Mutating a minibinder against an IDEAL domain-containing protein

The surface covered by the binder was made mostly of beta strands and their adjoining loops, with aliphatic and aromatic side chains lying among polar and charged ones. It belonged to an IDEAL domain-containing protein from an unclassified Ammoniphilus, and the sequence used may represent only one domain. All structures and binding outcomes described here were computed, and none was measured.

Target sequence: MDKPINVKGVCNKFIGKFREEDWETIAELGKSTKKLQVKKIETKKNKGLVITSSHGVLNLYAQKEGPGTVTGSLFLMGNSVSDIIKQPIWKVFHTAAHSFESNAVINFYPAEGEAIEYRQGLISREPGTVDPKLQAQIDEFLKQHRIDYLLEKLQSALHHRDQFEINWLKQELSYTIGGLAANH

Starting binder sequence: MTPKEELEYMFRTYFGDDDDDDNYFKQLQKYLIDEFDEISEDPDEEQQQNLGNFFKFIFVQYLLQ

A model of the two together, with the target as the first chain:
């Protein structure tokens, strides 16, 4: 019986210092780690490493003619935060963040229900006295949750070929991602 | 539609139709679709859910770049 998925862990973006040696070291770590797949992707302007497991994706990419940085993102799922940080893909992520000298921030969300609580960073943070910093973190979490909700609705609208709903959801996604700081 | 067809349709409809576009995140999308096909010819419920979650992640990363 498979373990239930109760938690999502998300790092939308971390930025670090690109070094070719570290890049190749992370690629080799991914290839030598069981249950991980490693794909190198190259376009005219960018190159990347995509590391996948049955429960997660780690994406690292850099601009070939850019500012000498690497950008990474992580999505993974599991039964608990404790289970997530034991996954092989977590070890690769943690090593990559360290190697690129990046302070990655991970947000942990319930897999279902209202996204009202989360844990930040690599360790648990107990709920405490409400403060403005925590409220701002909750507001950001709700933005991500709304994006996820709209994408799920879009998947349903595509399935039902509801072109009106598709157009509305595309616009709503754009407003949610691009417009919140300017108009709200 | 299958999860693969839905992802392909979503990207084509809203981000353009050019499969050879020099867009890193479109290439990432294509890889993840192909990875799903290699893992499963008859995916179970967990595999379908995982693919759906990967769709959401890639789409959001593209929008946030």
């Amino acid at each position: 019986m498979d373990k239930p998925i109760n938690v999502k862990g998300v790092c939308n973006k971390f930025i670090g210092k690109f070094r070719e040696e570290d890049w190749e070291t992370i690629a080799e770590l991914g290839k030598s780690t069981k249950k991980l797949q490693v794909k190198k992707i190259e376009t005219k302007k960018n190159k990347g490493l995509v590391i996948t497991s049955s429960h997660g994706v780690l994406n690292l990419y850099a601009q070939k003619e850019g500012p000498g940085t690497v950008t990474g993102s992580l999505f993974l799922m599991g039964n608990s935060v404790s289970d997530i940080i034991k996954q092989p893909i977590w070890k690769v992520f943690h090593t990559a963040a360290h190697s690129f000298e990046s302070n990655a921030v991970i947000n942990f969300y319930p897999a279902e229900g209202e996204a009202i609580e989360y844990r930040q960073g690599l360790i648990s943070r107990e709920p405490g006295t409400v403060d403005p910093k925590l409220q701002a973190q909750i507001d950001e979490f709700l933005k991500q949750h709304r994006i996820d909700y709209l994408l799920e609705k879009l998947q349903s609208a595509l399935h039902h070929r509801d072109q009106f709903e598709i157009n509305w959801l595309k616009q709503e996604l754009s407003y949610t991602i691009g417009g919140l700081a300017a108009n709200h | 539609m299958t999860p693969k067809e839905e992802l392909e349709y979503m990207f084509r409809t809203y981000f353009g139709d050019d499969d050879d576009d020099d867009n890193y995140f479109k290439q990432l999308q294509k890889y993840l679709i192909d990875e799903f096909d290699e893992i499963s010819e008859d995916p179970d419920e967990e595999q379908q859910q995982n693919l759906g979650n990967f769709f959401k992640f890639i789409f959001v990363q593209y929008l946030l770049q």

The binder had 65 residues and three helices, and at the outset it had no reliably modelled position on the target. At each step a script mutated the best design so far, called the incumbent, and the variant was compared with it.

Step 1. The binder received arginine in place of Phe25 in helix 2 and arginine in place of Val60 in helix 3. Neither old residue had assignable contacts, since the start lacked a settled pose. The pair was predicted to be harmful and was dropped. The variant was also unsettled, so no contact explained the difference.

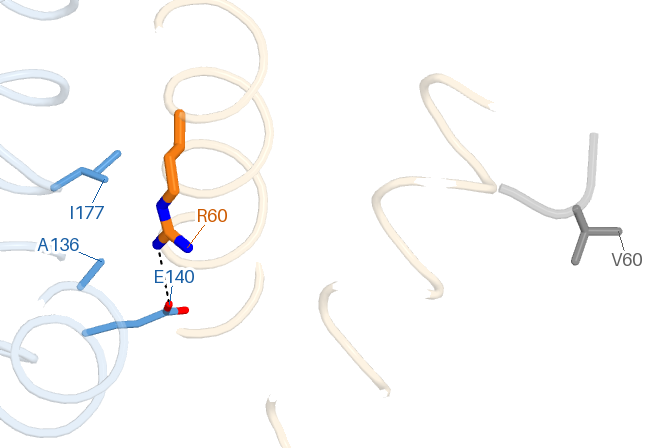
Arginine in place of Val60 near target Ala136, Glu140 and Ile177, with the old binder overlaid on the new pose, the old side chain gray, the new one orange and target residues blue. The close-ups each come from a single predicted structure, whose polar contacts are dashed; the discussion ignores those that don't recur across predictions.

Step 2. Arginine went in place of Tyr14 in helix 1, and leucine in place of Tyr24 in helix 2, neither tyrosine having a known partner. The prediction marked the combination as harmful, and the start remained the incumbent. With the binder still unplaced, the cost could not be traced to either lost ring.

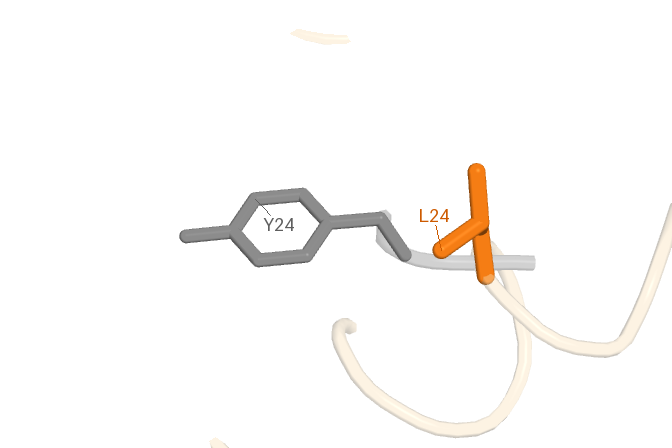
Leucine in place of Tyr24, with the old binder overlaid on the new pose and no target residue near enough to draw.

Step 3. Phenylalanine in place of Tyr31 removed a hydroxyl from helix 2, at a position with no defined contacts. This was predicted to be harmful and was not kept. No dependable pose emerged, though the result suggested some use for the hydroxyl.

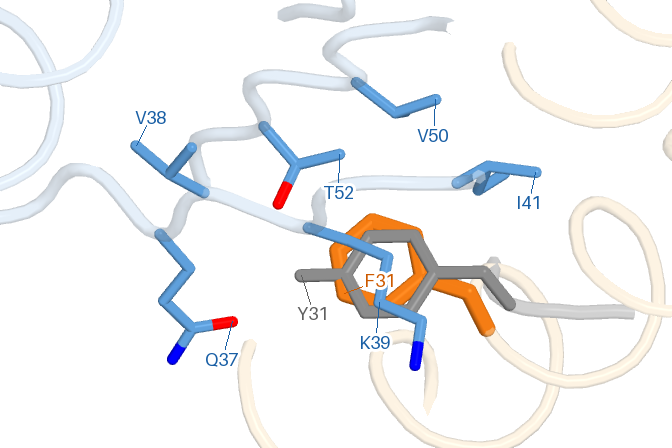
Phenylalanine in place of Tyr31, with target Gln37, Lys39, Ile41, Val50 and Thr52.

Step 4. Arginine was tried alone in place of Tyr24, whose partners were still unknown. It too was predicted to be harmful and was discarded. The binding position remained uncertain, but both variants lacking this tyrosine had now fared worse, hinting that its ring was useful.

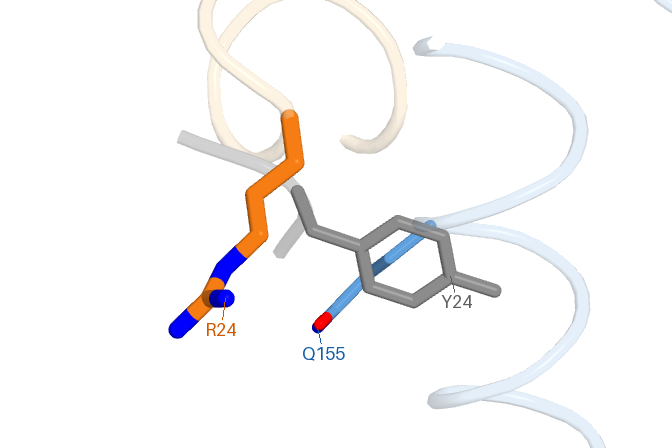
Arginine in place of Tyr24 near target Gln155, with the old binder overlaid on the new pose.

Step 5. Glutamine in place of Leu28 put an amide on helix 2, where the leucine had no established contact. A harmful effect was predicted, so the start was retained. The variant found no firm placement, leaving only the inference that a polar group suited this position poorly.

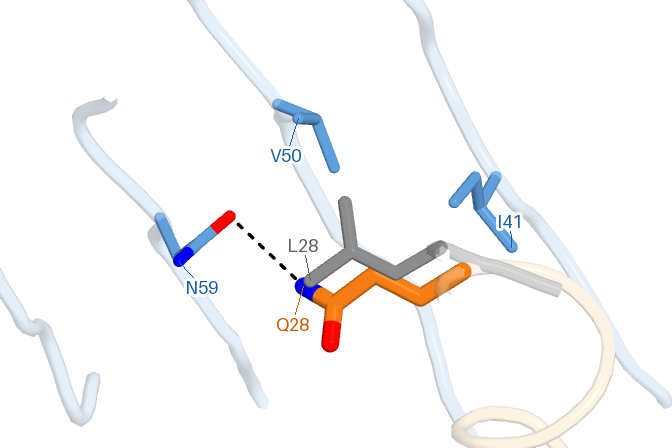
Glutamine in place of Leu28, with target Ile41, Val50 and Asn59.

Step 6. Isoleucine in place of Leu28 altered the branching at the same position, again with no old contacts to compare. The mutation was predicted to be helpful and became part of the incumbent. The binder now had a credible pose, with Ile28 resting against target Ile41 and Val50. That hydrophobic patch would plausibly favor a nonpolar side chain over glutamine, although the contacts did not explain why leucine had served less well.

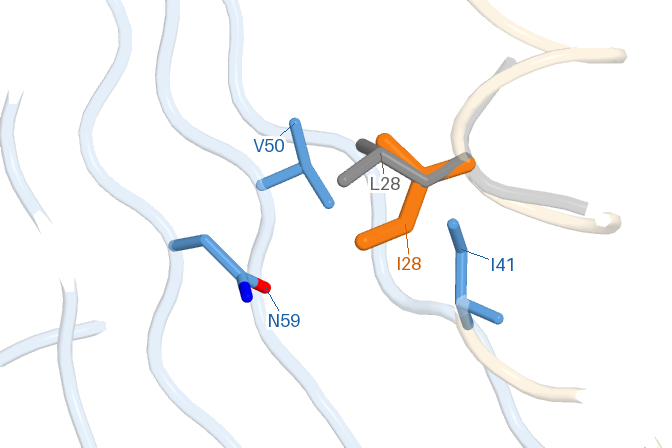
Isoleucine in place of Leu28, with target Ile41, Val50 and Asn59.

Step 7. The variant carried methionine in place of Phe25 and leucine in place of Phe54. In the incumbent, Phe25 lay against target Tyr61, and Phe54 in helix 3 covered target His55, Gly56, Val57 and Phe75. Together the mutations were predicted to be very harmful, and they were dropped. The pose dissolved, perhaps because two helices lost an aromatic contact at once, but neither mutation could be blamed individually.

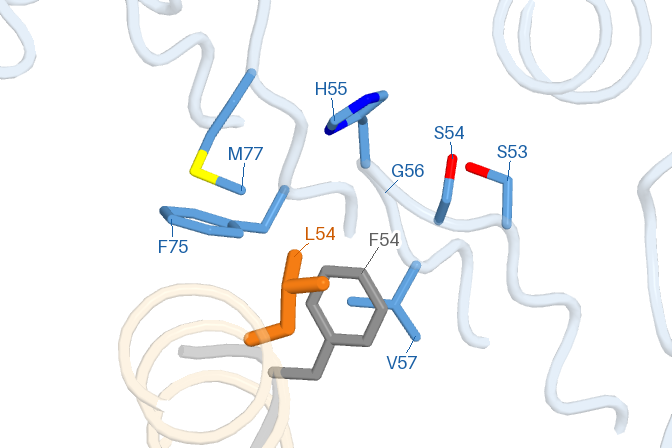
Leucine in place of Phe54, with target His55, Gly56, Val57, Phe75 and Met77.

Step 8. Glutamate was put in place of Leu7, a helix 1 residue with no persistent target contact. The prediction was strongly harmful, and the incumbent stood. The variant had no reliable pose, which the contacts did not explain. A charge here may have disturbed the binder's own hydrophobic packing.

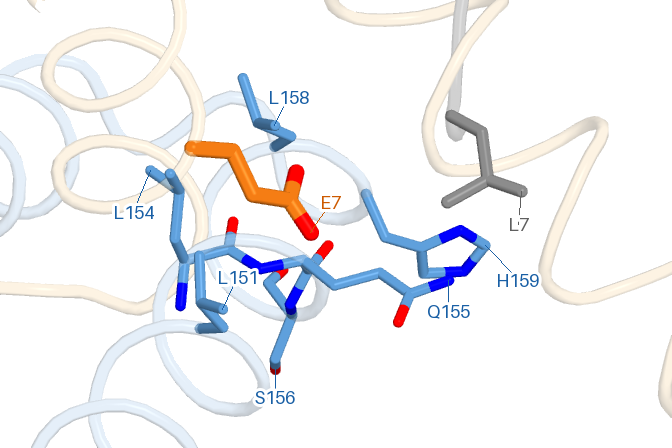
Glutamate in place of Leu7, with the variant overlaid on the earlier pose near target Leu151, Leu154, Gln155 and Leu158.

Step 9. Aspartate went in place of Asn23, a loop residue that grazed target Thr43, and proline in place of Glu45, which made no lasting contact from helix 3. This pair was predicted to be very helpful, and both mutations were carried forward. Their own contacts were unchanged, but the binder shifted. Its Ile28 reached target Asn59, Ile39 met target Thr52, and Glu38 formed a backbone hydrogen bond with target Gln37. Binder Tyr9 left target Leu158, Tyr24 left target Asn46, and Glu46 escaped the like charge of target Asp2. Aspartate and proline both suit the beginnings of helices, so the gain may have come from the binder's shape, with the credit undivided between them.

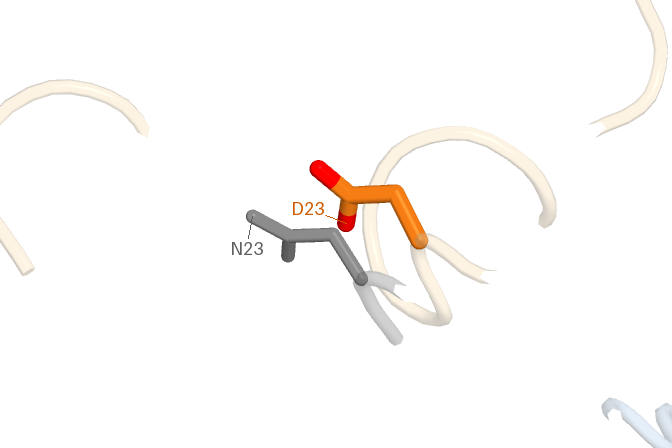
Aspartate in place of Asn23, with no target residue near enough to draw.

Step 10. Helix 3 received isoleucine in place of Phe57 and arginine in place of Leu63. Phe57 had touched target Lys8 and Val10, while Leu63 had no regular partner. The two were predicted to be harmful and were set aside. Ile57 kept only Lys8, Arg63 found nothing, and binder Phe54 lost target His55. The shorter reach of isoleucine was a likely cause, though the arginine may have contributed.

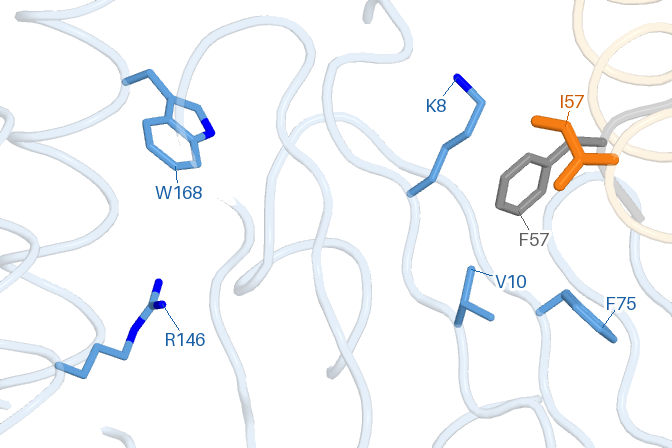
Isoleucine in place of Phe57, with target Lys8, Val10, Phe75, Arg146 and Trp168.

Step 11. Valine was introduced in place of Phe55, which only brushed target Val57 from helix 3. The mutation was predicted to be very harmful and was not retained. Val55 made no stable contact, and the binder moved. Its Asn50 gained target Met77 and a hydrogen bond to the backbone of target Ser54, and Asn53 met target Phe75. However, Tyr24 and Ile28 both lost target Asn59, and Glu38 lost its bond to target Gln37. The phenylalanine may have braced the helices in a way that a small side chain with low helix propensity could not.

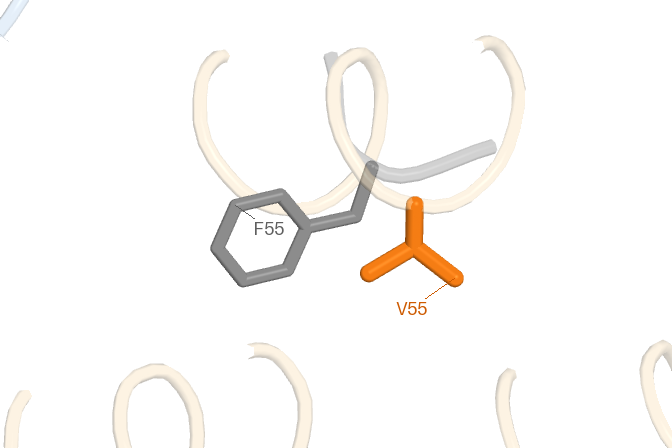
Valine in place of Phe55, with the old binder overlaid on the new pose and no target residue near enough to draw.

Step 12. Helix 2 took asparagine in place of Leu32 and arginine in place of Glu35. Leu32 had lightly touched target Thr52 and Val57, and Glu35 had skimmed target Gln37. A very harmful effect was predicted, and the incumbent was unchanged. No trustworthy pose remained. Such faint contacts hardly accounted for this, but a polar residue in a hydrophobic position or a reversed charge near the target's lysines could have been responsible.

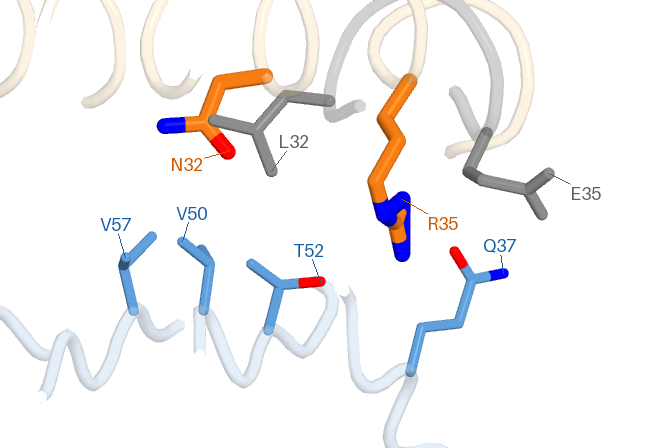
Asparagine in place of Leu32 and arginine in place of Glu35, with target Gln37, Val50, Thr52 and Val57.

Step 13. Glutamate was placed in the loop in place of Asp22, and glutamine in helix 2 in place of Ile39. Asp22 had lain against target Lys44 and hydrogen-bonded to its backbone, while Ile39 had rested on target Thr52. The combination was predicted to be severely harmful and was discarded. Neither new residue held a contact, and the pose shifted. Binder Asp20 formed hydrogen bonds with target Thr43 and the backbones of Lys44 and Lys45, but Tyr24 lost its packing and hydrogen bond with target Asn59, and Phe25 left target Tyr61. The mutations may have loosened helix 2 at both ends.

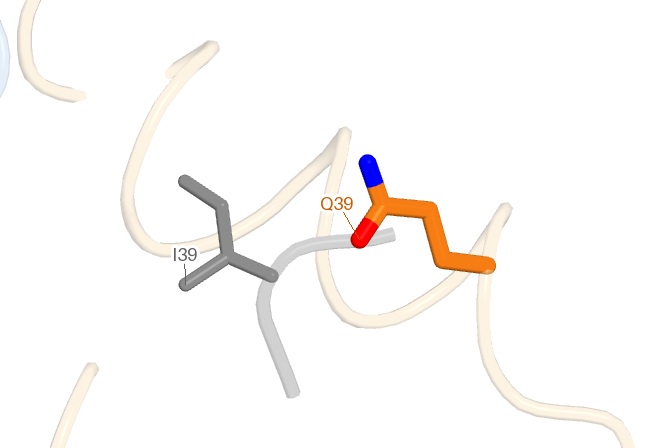
Glutamine in place of Ile39, with the old binder overlaid on the new pose and no target residue near enough to draw.

Step 14. Helix 3 received lysine in place of Glu46 and leucine in place of Phe54. Glu46 had no enduring contact, whereas Phe54 spanned target His55, Gly56, Phe75, Leu76 and Met77. The prediction found the pair helpful, and the variant became the incumbent. Lys46 formed a salt bridge with target Glu112, and Leu54 kept Phe75, Leu76 and Met77. Binder Asn50 and Leu51 settled onto target Met77 and Phe55 onto target Val57, while Tyr62 left target Phe75. The new charge pairing and a closer seating of the helix could each have helped. Leucine at 54 was evidently acceptable here, so the loss in step 7 probably reflected Met25 or the earlier background.

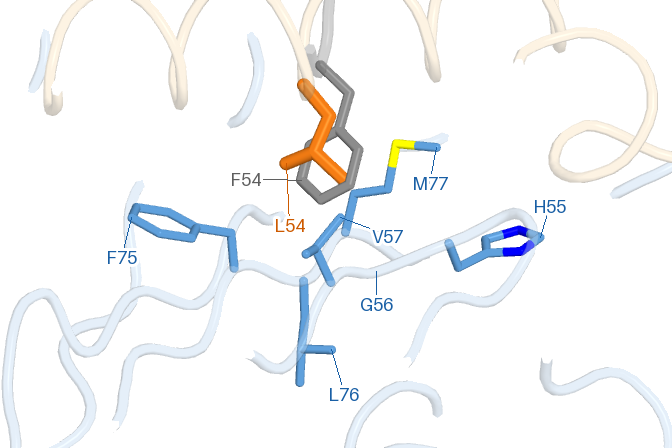
Leucine in place of Phe54, with target His55, Gly56, Val57, Phe75, Leu76 and Met77.

Step 15. The next variant had leucine in place of Pro43, a loop residue without a consistent contact, and lysine in place of Asn50, which nestled against target Ile5 and Met77. These were predicted to be very harmful and were dropped. The binder no longer docked reliably. A long, charged side chain may have fitted badly between those nonpolar residues, or the loop may have needed proline's rigidity.

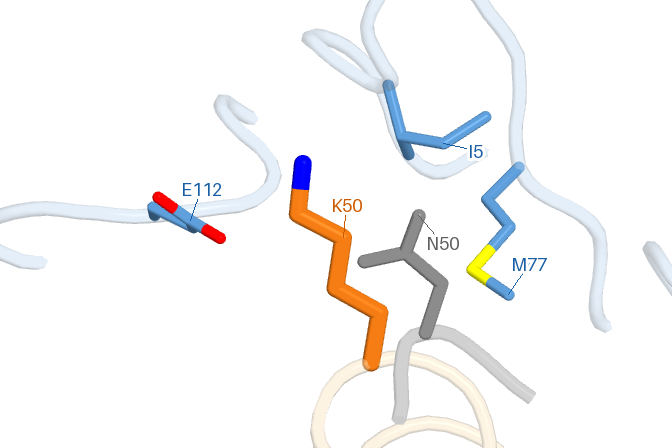
Lysine in place of Asn50, with target Ile5, Met77 and Glu112.

Step 16. Glutamate went in place of Asp21, a loop residue in marginal contact with target Thr43, and phenylalanine in place of Ile28, which sat on target Val50 and Asn59. The pair was predicted to be harmless but brought no clear gain, so the incumbent stayed. Glu21 still grazed Thr43, and Phe28 added target Val57 to the old partners. Binder Glu41 gained a salt bridge with target Lys35, and Tyr62 gained hydrogen bonds with target Asn59 and Ser73, while Gln27 lost target Ile41. The site appeared to have room for a ring, but extra contacts did not yield a better prediction.

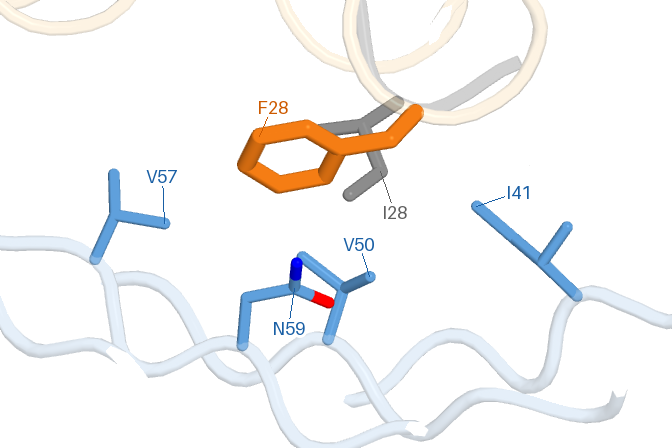
Phenylalanine in place of Ile28, with target Ile41, Val50, Val57 and Asn59.

Step 17. Phenylalanine was tried alone in place of Ile28, which still touched target Val50 and Asn59. Again the mutation was predicted to be harmless, with no advantage, and isoleucine was kept. The ring contacted Val50, Val57 and Asn59 as before, suggesting that either side chain covered this patch adequately.

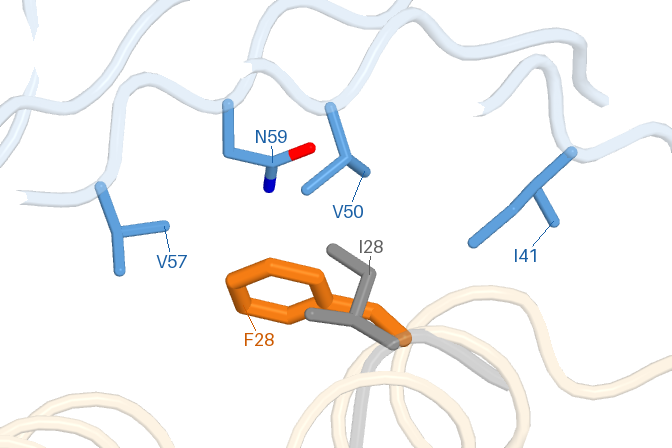
Phenylalanine in place of Ile28, with target Ile41, Val50, Val57 and Asn59 and the old binder overlaid on the new pose.

The best design overall came from step 14 and carried Asp23, Ile28, Pro45, Lys46 and Leu54. It was predicted to bind far better than the start, through a well-defined interface.

Final binder sequence: MTPKEELEYMFRTYFGDDDDDDDYFKQIQKYLIDEFDEISEDPDPKQQQNLGNLFKFIFVQYLLQ

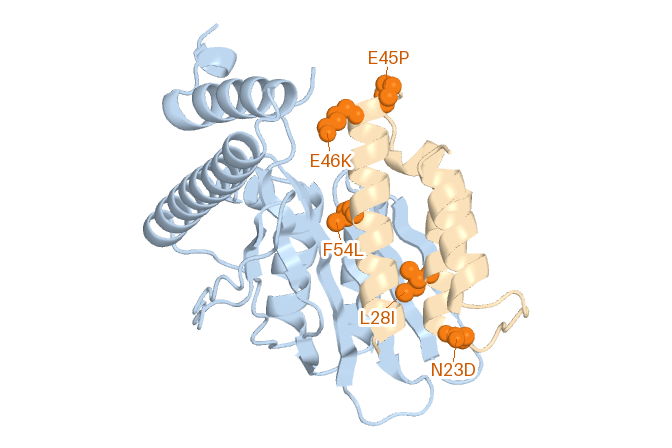
The whole final complex, with the target pale blue, the binder pale orange and the side chains that differ from the start as orange spheres.

The predictions favored two helices laid across the target's strands. On helix 2, they favored isoleucine or phenylalanine at 28, over target Val50 and Asn59. Binder Tyr24 lay on target Ile41, Thr43, Gly48 and Tyr61 and hydrogen-bonded to Asn59, while Tyr31 lay on target Lys39 and Val50 and hydrogen-bonded to Gln37. Both positions thus appeared to suit a ring with a hydroxyl, although their replacements were tested only before a pose emerged. Binder Phe25 against target Tyr61 and Ile39 against target Thr52 extended this face.

On helix 3, the predictions favored hydrophobic side chains at 51, 54, 55, 57 and 58, covering target Val10, Val57, Phe75, Leu76 and Met77, with the small, neutral Asn50 beside target Ile5 and Met77. At the edges, the preferred design paired opposite charges, binder Asp22 with target Lys44 and binder Lys46 with target Glu112, though binder Asp42 remained near the like charge of target Asp2. Asp23 and Pro45 were favored together, probably for their effect on shape.

The predictions argued against glutamine at 28, valine at 55 and glutamate at 7. Less certainly, since these came in pairs, they argued against polar residues at 32 and 39, lysine at 50 and a smaller side chain at 57. They favored keeping hydrophobic residues that may support the binder's own fold, even where those scarcely met the target.